Designing a minibinder against an HTH hxlR-type protein

The target is an HTH hxlR-type domain-containing protein from Pseudomonadota.

Target sequence: MLLILLENCPRRRIHKILDHKWNSMILYLLSQNPLRTGELQRCMPGISKKMLIQSLKELESYGLINRKVYEVIPPHVSYSLTDIGKKVVEPLFMLYEWADQNEEILDTIEKNMQKTK

Starting binder sequence: GRAARERRLDRRLAELEEEEEEVVDEFYDLIEEAKAIKTAADGGPLSEEGQRRLAAVAERMKKLMARYFRIVAEEEEVIEQLLQ

Backbone model:
């Protein structure tokens, strides 16, 4: 019996949300602390400010993060997870813990990726 | 063309980021000025001159706050154009 992943099934739906290059990492970082834009950029070397703002706008539109303007001195803008965002990030903890415990597997995969060059 | 447009927008974004840093630095300067005014009062009530100076710092901070949020809004507009 074939497993059929219909477009509207939960597996396809969550895949659409988390399949963007930076989105799951942003959610994971925000699960640790609320962060300012510059802090997020420094946590993810290689992300441009354009890509970061695009991802933040997208995640905000999904209702996964909040953007809060702090009218203090000096002022700043900070991002944090919504209640929905906190729930969505929970399975990412398991994935990232697995990755930390399986560096040898990751090394092997990366080595194989380089062989196609 | 499209590449030239993107280069212009990237330069504008860098300029806005630099302006943002300058505004934040000026906030810190004004914070230090406000502290100095209060330190000169030595825990007592502010003189009439001290009150005037502190009010001027507060007015400058209000203008800087407005400028900061204009800069942030322009950054967002430039980014939206880059994403087109």
């Amino acid at each position: 019996m074939l497993l059929i992943l219909l477009e509207n099934c939960p597996r396809r739906r969550i895949h659409k949300i988390l399949d963007h290059k930076w989105n799951s990492m942003i959610l994971y970082l925000l699960s640790q602390n609320p962060l300012r834009t510059g802090e997020l950029q420094r946590c993810m070397p290689g992300i441009s400010k354009k890509m970061l703002i695009q991802s933040l706008k997208e995640l905000e539109s999904y209702g996964l993060i909040n953007r809060k303007v702090y009218e203090v001195i000096p002022p700043h803008v900070s991002y944090s997870l919504t209640d929905i965002g906190k729930k969505v990030v929970e399975p990412l903890f398991m994935l990232y813990e697995w990755a930390d415990q399986n560096e040898e597997i990751l090394d092997t995969i990366e080595k194989n990726m380089q062989k196609t060059k | 063309g499209r590449a030239a447009r993107e280069r212009r927008l990237d330069r504008r974004l860098a300029e806005l980021e630099e302006e943002e840093e300058e505004v934040v630095d000026e906030f810190y300067d004004l914070i230090e000025e406000a502290k100095a005014i209060k330190t000169a009062a030595d825990g007592g009530p502010l003189s009439e001159e001290g009150q005037r100076r502190l009010a001027a710092v507060a007015e400058r901070m209000k203008k800087l706050m407005a400028r900061y949020f204009r800069i942030v809004a322009e950054e967002e507009e430039v980014i939206e154009q880059l994403l087109q």

All structures and binding effects described here are computed estimates, and none has been tested by experiment.

Step 1. What does changing Leu83 to Gln, near the end of the binder's second helix, do? Prediction: The variant ranks about level with the starting design, which remains the reference, the design to beat. Neither can be placed reliably on the target, so there are no contacts to compare.

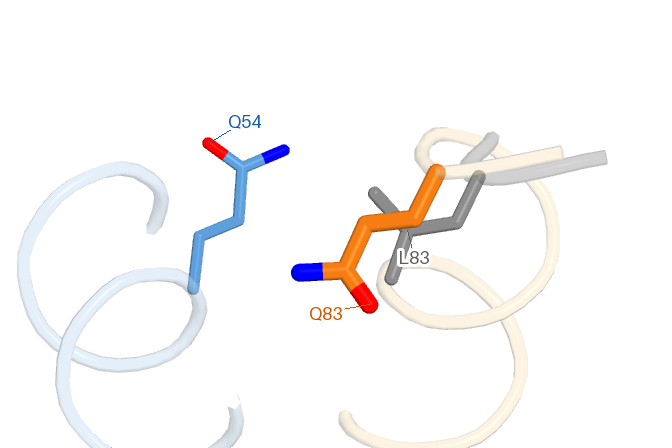
Leu83 to Gln near target Gln54, with the old binder laid onto the new pose, the old side chain gray, the new one orange and target residues blue. Here and below, any dashes link polar atoms that lie close in one sampled model; some don't hold up in repeat predictions, and the text doesn't count them.

Step 2. How does the binder respond to Glu75 to Ala in its second helix? Prediction: The calculation is essentially indifferent, and the reference stays. The binding arrangement is uncertain with or without this negative charge, so the result says little about its value in a settled complex.

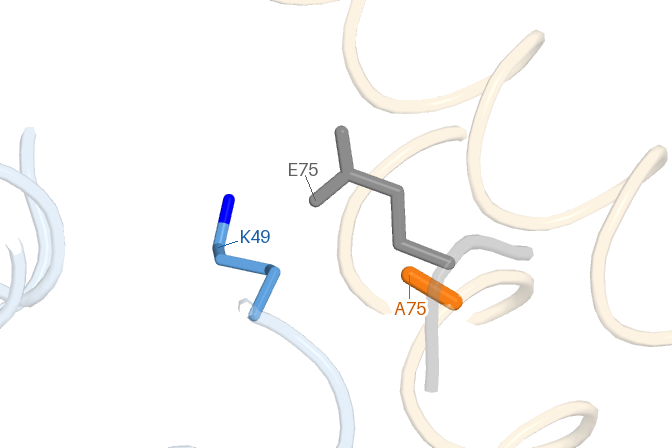
Glu75 to Ala, shown with target Lys49.

Step 3. What follows from Val24 to Met in the binder's first helix? Prediction: This substitution is predicted to stabilize the complex and becomes the reference. A credible pose emerges, with Met24 resting against Pro74 in a target loop. Methionine's longer, flexible, nonpolar side chain probably reaches a proline surface that the short, branched valine cannot.

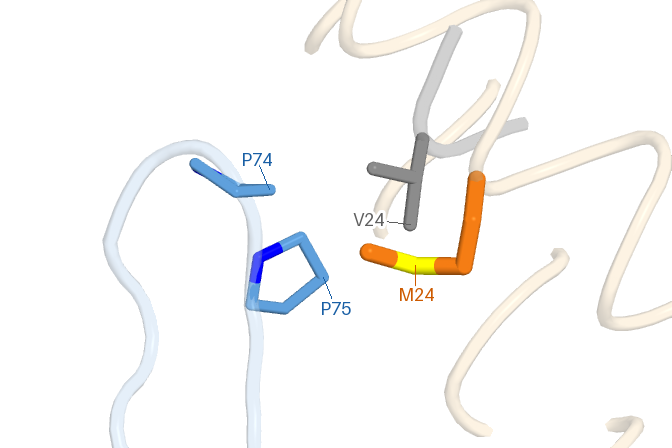
Val24 to Met beside target Pro74 and Pro75.

Step 4. What if Met65 to Ala is combined with Phe69 to Met in the binder's second helix? Prediction: The pair scores below the reference and is dropped. Both original residues touch target Glu71 and Pro75, and Phe69 also meets target Val69. The variant has no dependable pose, perhaps because it offers the loop less nonpolar surface, though the two effects cannot be separated.

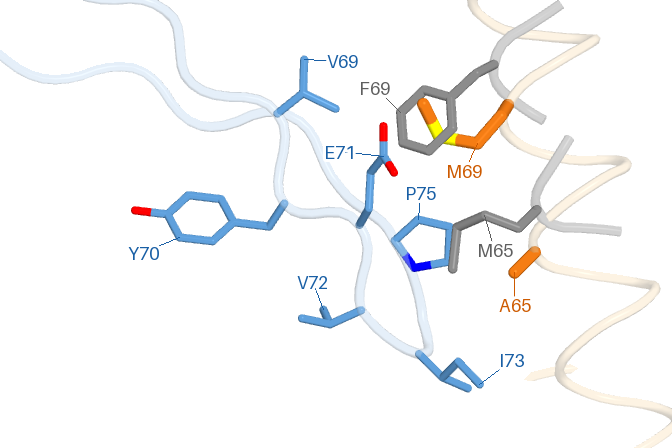
Met65 to Ala and Phe69 to Met, with target Val69, Glu71 and Pro75.

Step 5. How do Tyr68 to Asn and Ile79 to Gln, both in the binder's second helix, fare together? Prediction: They are strongly disfavored, and the reference is kept. Tyr68 lies against target Pro75, while Ile79 meets Lys50 and Ile53 on a target helix. With polar amides at both sites, the placement becomes uncertain. Losing hydrophobic contact at either could be responsible.

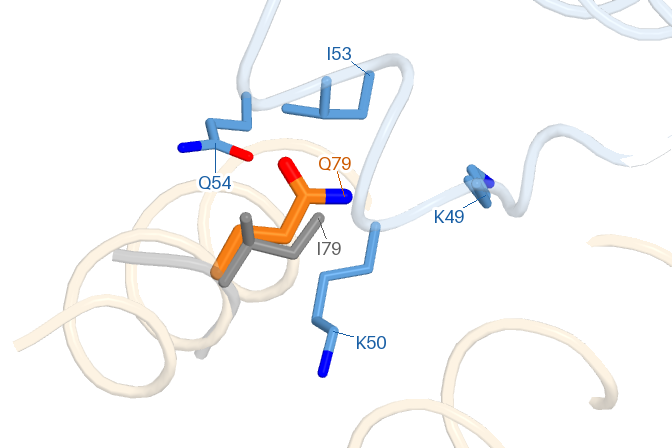
Ile79 to Gln near target Lys50 and Ile53, with the variant laid onto the earlier pose.

Step 6. What is the effect of Met65 to Trp in the binder's second helix? Prediction: The variant is predicted to bind more weakly and is set aside. Methionine fits against target Glu71 and Pro75, whereas tryptophan yields no trustworthy arrangement. Its rigid double ring may be too bulky for this spot along the loop.

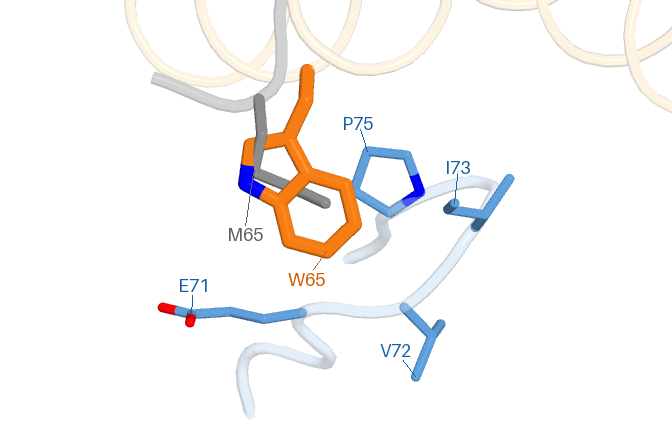
Met65 to Trp beside target Glu71, Val72, Ile73 and Pro75.

Step 7. What happens when Phe27 to Ile in the binder's first helix accompanies Leu83 to Gln in its second? Prediction: The combination ranks higher, and both substitutions enter the reference. Phe27 touches target Ile73, Pro74 and Pro75, while isoleucine keeps only the prolines. Binder Met24 shifts from Pro74 to Pro75, and Gln83 meets target Gln54 as leucine does. The smaller residue at 27 may let the loop settle differently, but credit cannot be assigned, since Gln83 alone is tested only in a binder with no settled pose.

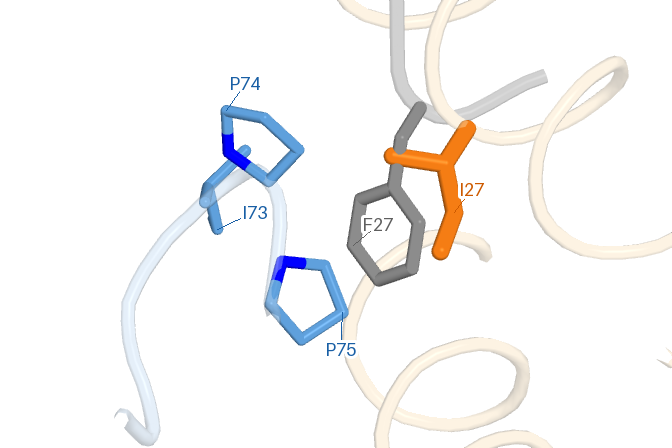
Phe27 to Ile against target Ile73, Pro74 and Pro75.

Step 8. What comes of pairing Glu17 to Gln in the binder's first helix with Tyr68 to Leu in its second? Prediction: This variant scores far below the reference and is discarded. Glu17 sits against target Lys49 and Tyr68 against target Pro75, but the variant cannot be positioned with confidence. It gives up both a negative charge beside a lysine and an aromatic ring beside a proline, and either might matter.

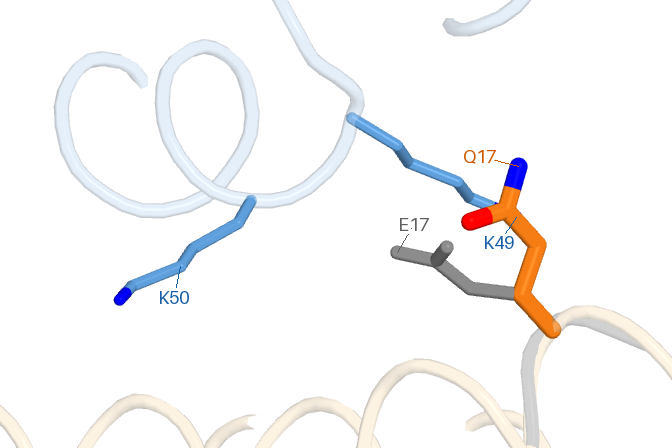
Glu17 to Gln near target Lys49 and Lys50, with the variant laid onto the earlier pose.

Step 9. How is Met61 to Phe, in the binder's second helix, received? Prediction: The calculation disfavors it, so the reference stands. Either side chain touches target Ile73, but with phenylalanine present, binder Ile31 loses its contact with target Pro74. The ring may nudge the loop away from the binder's first helix.

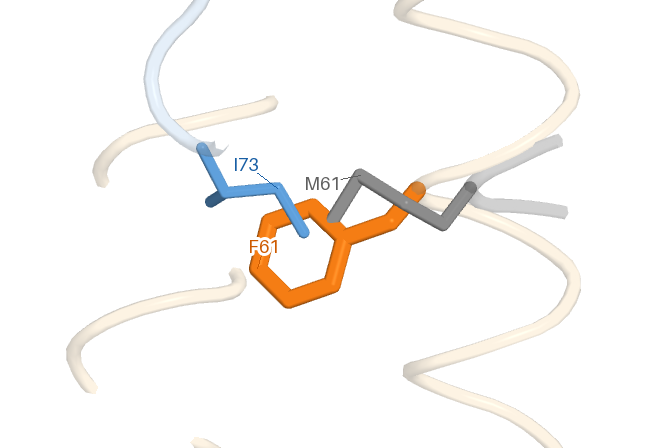
Met61 to Phe next to target Ile73.

Step 10. What does Glu17 to Arg do in the binder's first helix? Prediction: It is predicted to destabilize the complex and is not retained. Glutamate lies against target Lys49, and with arginine the pose is no longer well defined. A positive charge facing Lys49, with target Lys50 next door, plausibly turns attraction into repulsion.

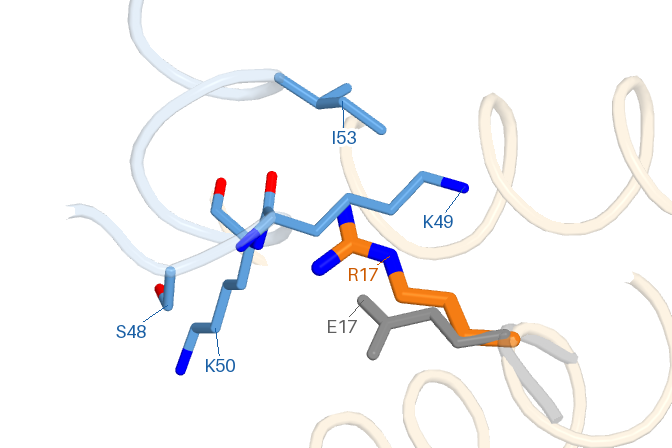
Glu17 to Arg near target Lys49 and Lys50, with the variant laid onto the earlier pose.

Step 11. How does Met24 to Arg in the binder's first helix compare? Prediction: Arginine ranks lower, and methionine stays. The contact between Met24 and target Pro75 gives way to an uncertain placement. Arginine has the length, but its charged tip seems a poor partner for a nonpolar proline ring.

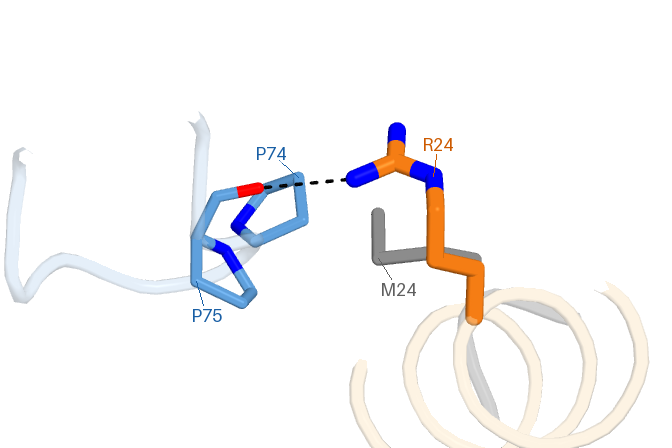
Met24 to Arg beside target Pro74 and Pro75.

Step 12. And what about Met24 to Thr at the same binder position? Prediction: Threonine scores below the reference, which is unchanged. Methionine reaches target Pro75, while the threonine variant finds no reliable pose. Short and branched like the original valine, and more polar, threonine probably falls short of the loop.

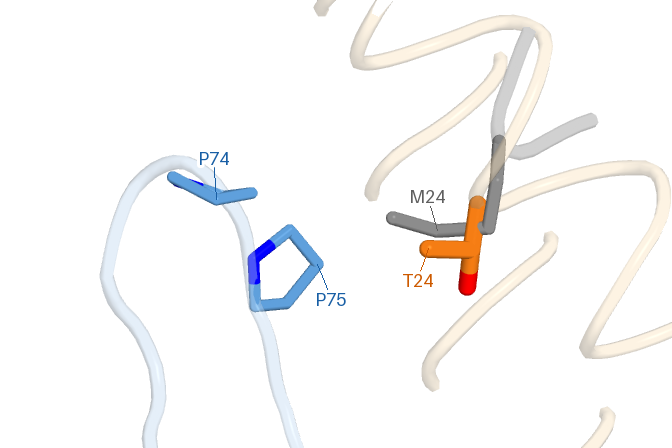
Met24 to Thr, shown with target Pro74 and Pro75.

Step 13. What results from Tyr68 to Ala in the binder's second helix? Prediction: The variant is predicted to bind much more weakly and is rejected. The ring that covers target Pro75 is gone, and the pose becomes doubtful. Aromatic rings stack well on proline, and losing that fit could also contribute to the steep drops in steps 5 and 8.

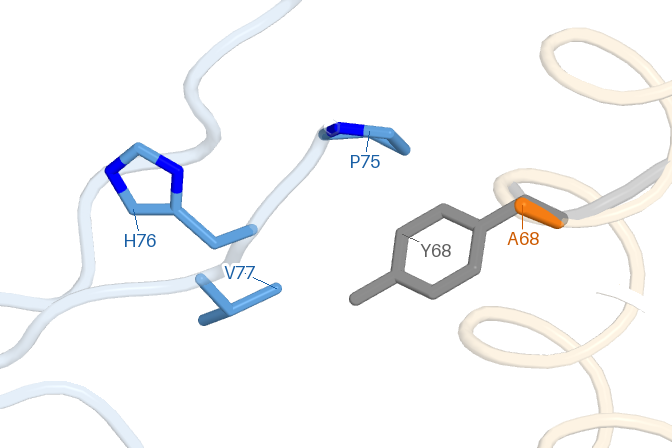
Tyr68 to Ala near target Pro75, His76 and Val77, with the variant laid onto the earlier pose.

Step 14. Where does Met61 to Glu, in the binder's second helix, leave the design? Prediction: Glutamate is favored by the calculation and joins the reference. It touches target Ile73 just as methionine does, and no new salt bridge appears, so the contacts do not explain the gain. Its slim shape may avoid the crowding suspected with phenylalanine.

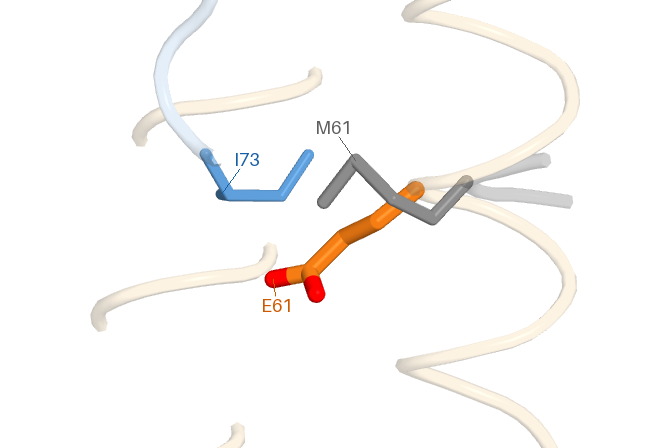
Met61 to Glu next to target Ile73.

Step 15. What do Met24 to Ile in the binder's first helix and Phe69 to Tyr in its second do jointly? Prediction: The pair ranks far lower, and neither is kept. In the reference, Met24 touches target Pro75 and Phe69 nestles against target Val69, Glu71 and Pro75, whereas the variant lacks a convincing pose. Branched isoleucine may not reach far enough, or tyrosine's hydroxyl may be hard to accommodate.

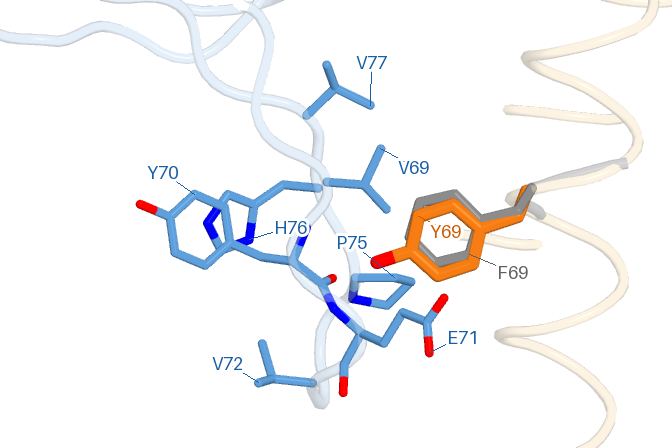
Phe69 to Tyr near target Val69, Glu71 and Pro75, with the variant laid onto the earlier pose.

Step 16. How does Ile79 to Gln, in the binder's second helix, behave on its own? Prediction: It is predicted to destabilize the complex greatly, so the reference holds. Isoleucine sits against target Lys50, Ile53 and Gln54, and with glutamine the placement turns unreliable. Ile53 and the hydrocarbon stem of Lys50 likely form a patch that calls for a nonpolar partner.

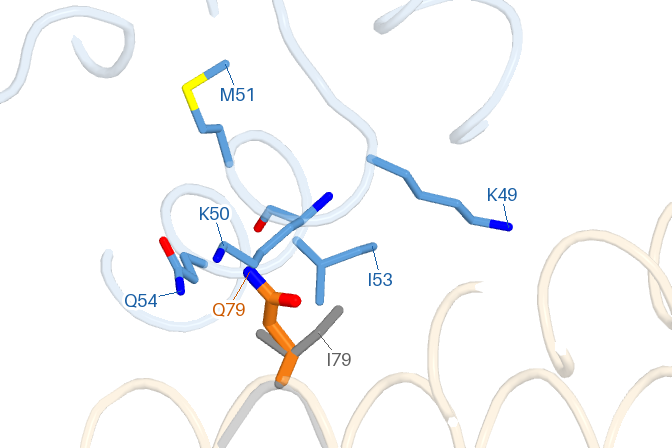
Ile79 to Gln near target Lys50, Ile53 and Gln54, with the variant laid onto the earlier pose.

Step 17. What does Ile79 to Val bring at that binder position? Prediction: Valine is predicted to bind more tightly and is adopted. It keeps the contacts with target Lys50, Ile53 and Gln54, while binder Tyr68 gains one with target His76. Staying nonpolar but losing one carbon may let the second helix sit more snugly.

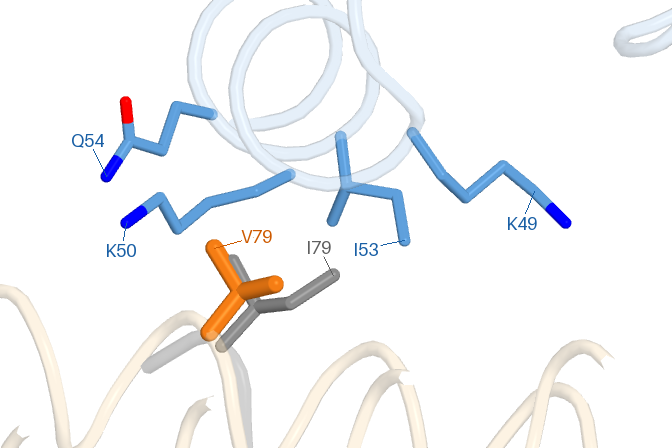
Ile79 to Val against target Lys50, Ile53 and Gln54.

The best design overall carries Val24 to Met, Phe27 to Ile, Met61 to Glu, Ile79 to Val and Leu83 to Gln. It ranks far above the starting binder, and its interface is modelled with confidence.

Final binder sequence: GRAARERRLDRRLAELEEEEEEVMDEIYDLIEEAKAIKTAADGGPLSEEGQRRLAAVAEREKKLMARYFRIVAEEEEVVEQLQQ

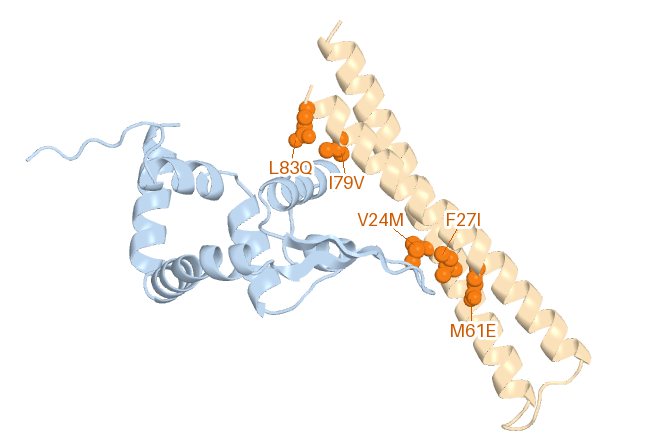
The whole final complex, with the target pale blue, the binder pale orange and side chains that differ from the start as orange spheres.

What does this target want from a binder? The predictions favor mostly nonpolar cover for the target's loop from Glu71 to Pro75. On the binder, that means a long, unbranched, uncharged methionine at 24, an aromatic tyrosine at 68, and keeping Met65 and Phe69. Binder Ile27, Tyr28 and Ile31 add contacts around target Pro74, and at 61 glutamate is preferred to methionine or phenylalanine.

On the target's helix, the calculation favors a small hydrophobic residue at binder position 79, facing Ile53. Acidic residues complement the target's nearby positive charges: binder Glu17 lies against Lys49, while modelled salt bridges link binder Glu20 and Glu75 to Lys49, Asp10 to Lys50, and Glu76 to Arg67. The separate value of those bridges is not established.

In the binder, the predictions argue against short or charged residues at 24, bulky rings at 61 and 65, removing the ring at 68, a positive charge at 17 and a polar amide at 79.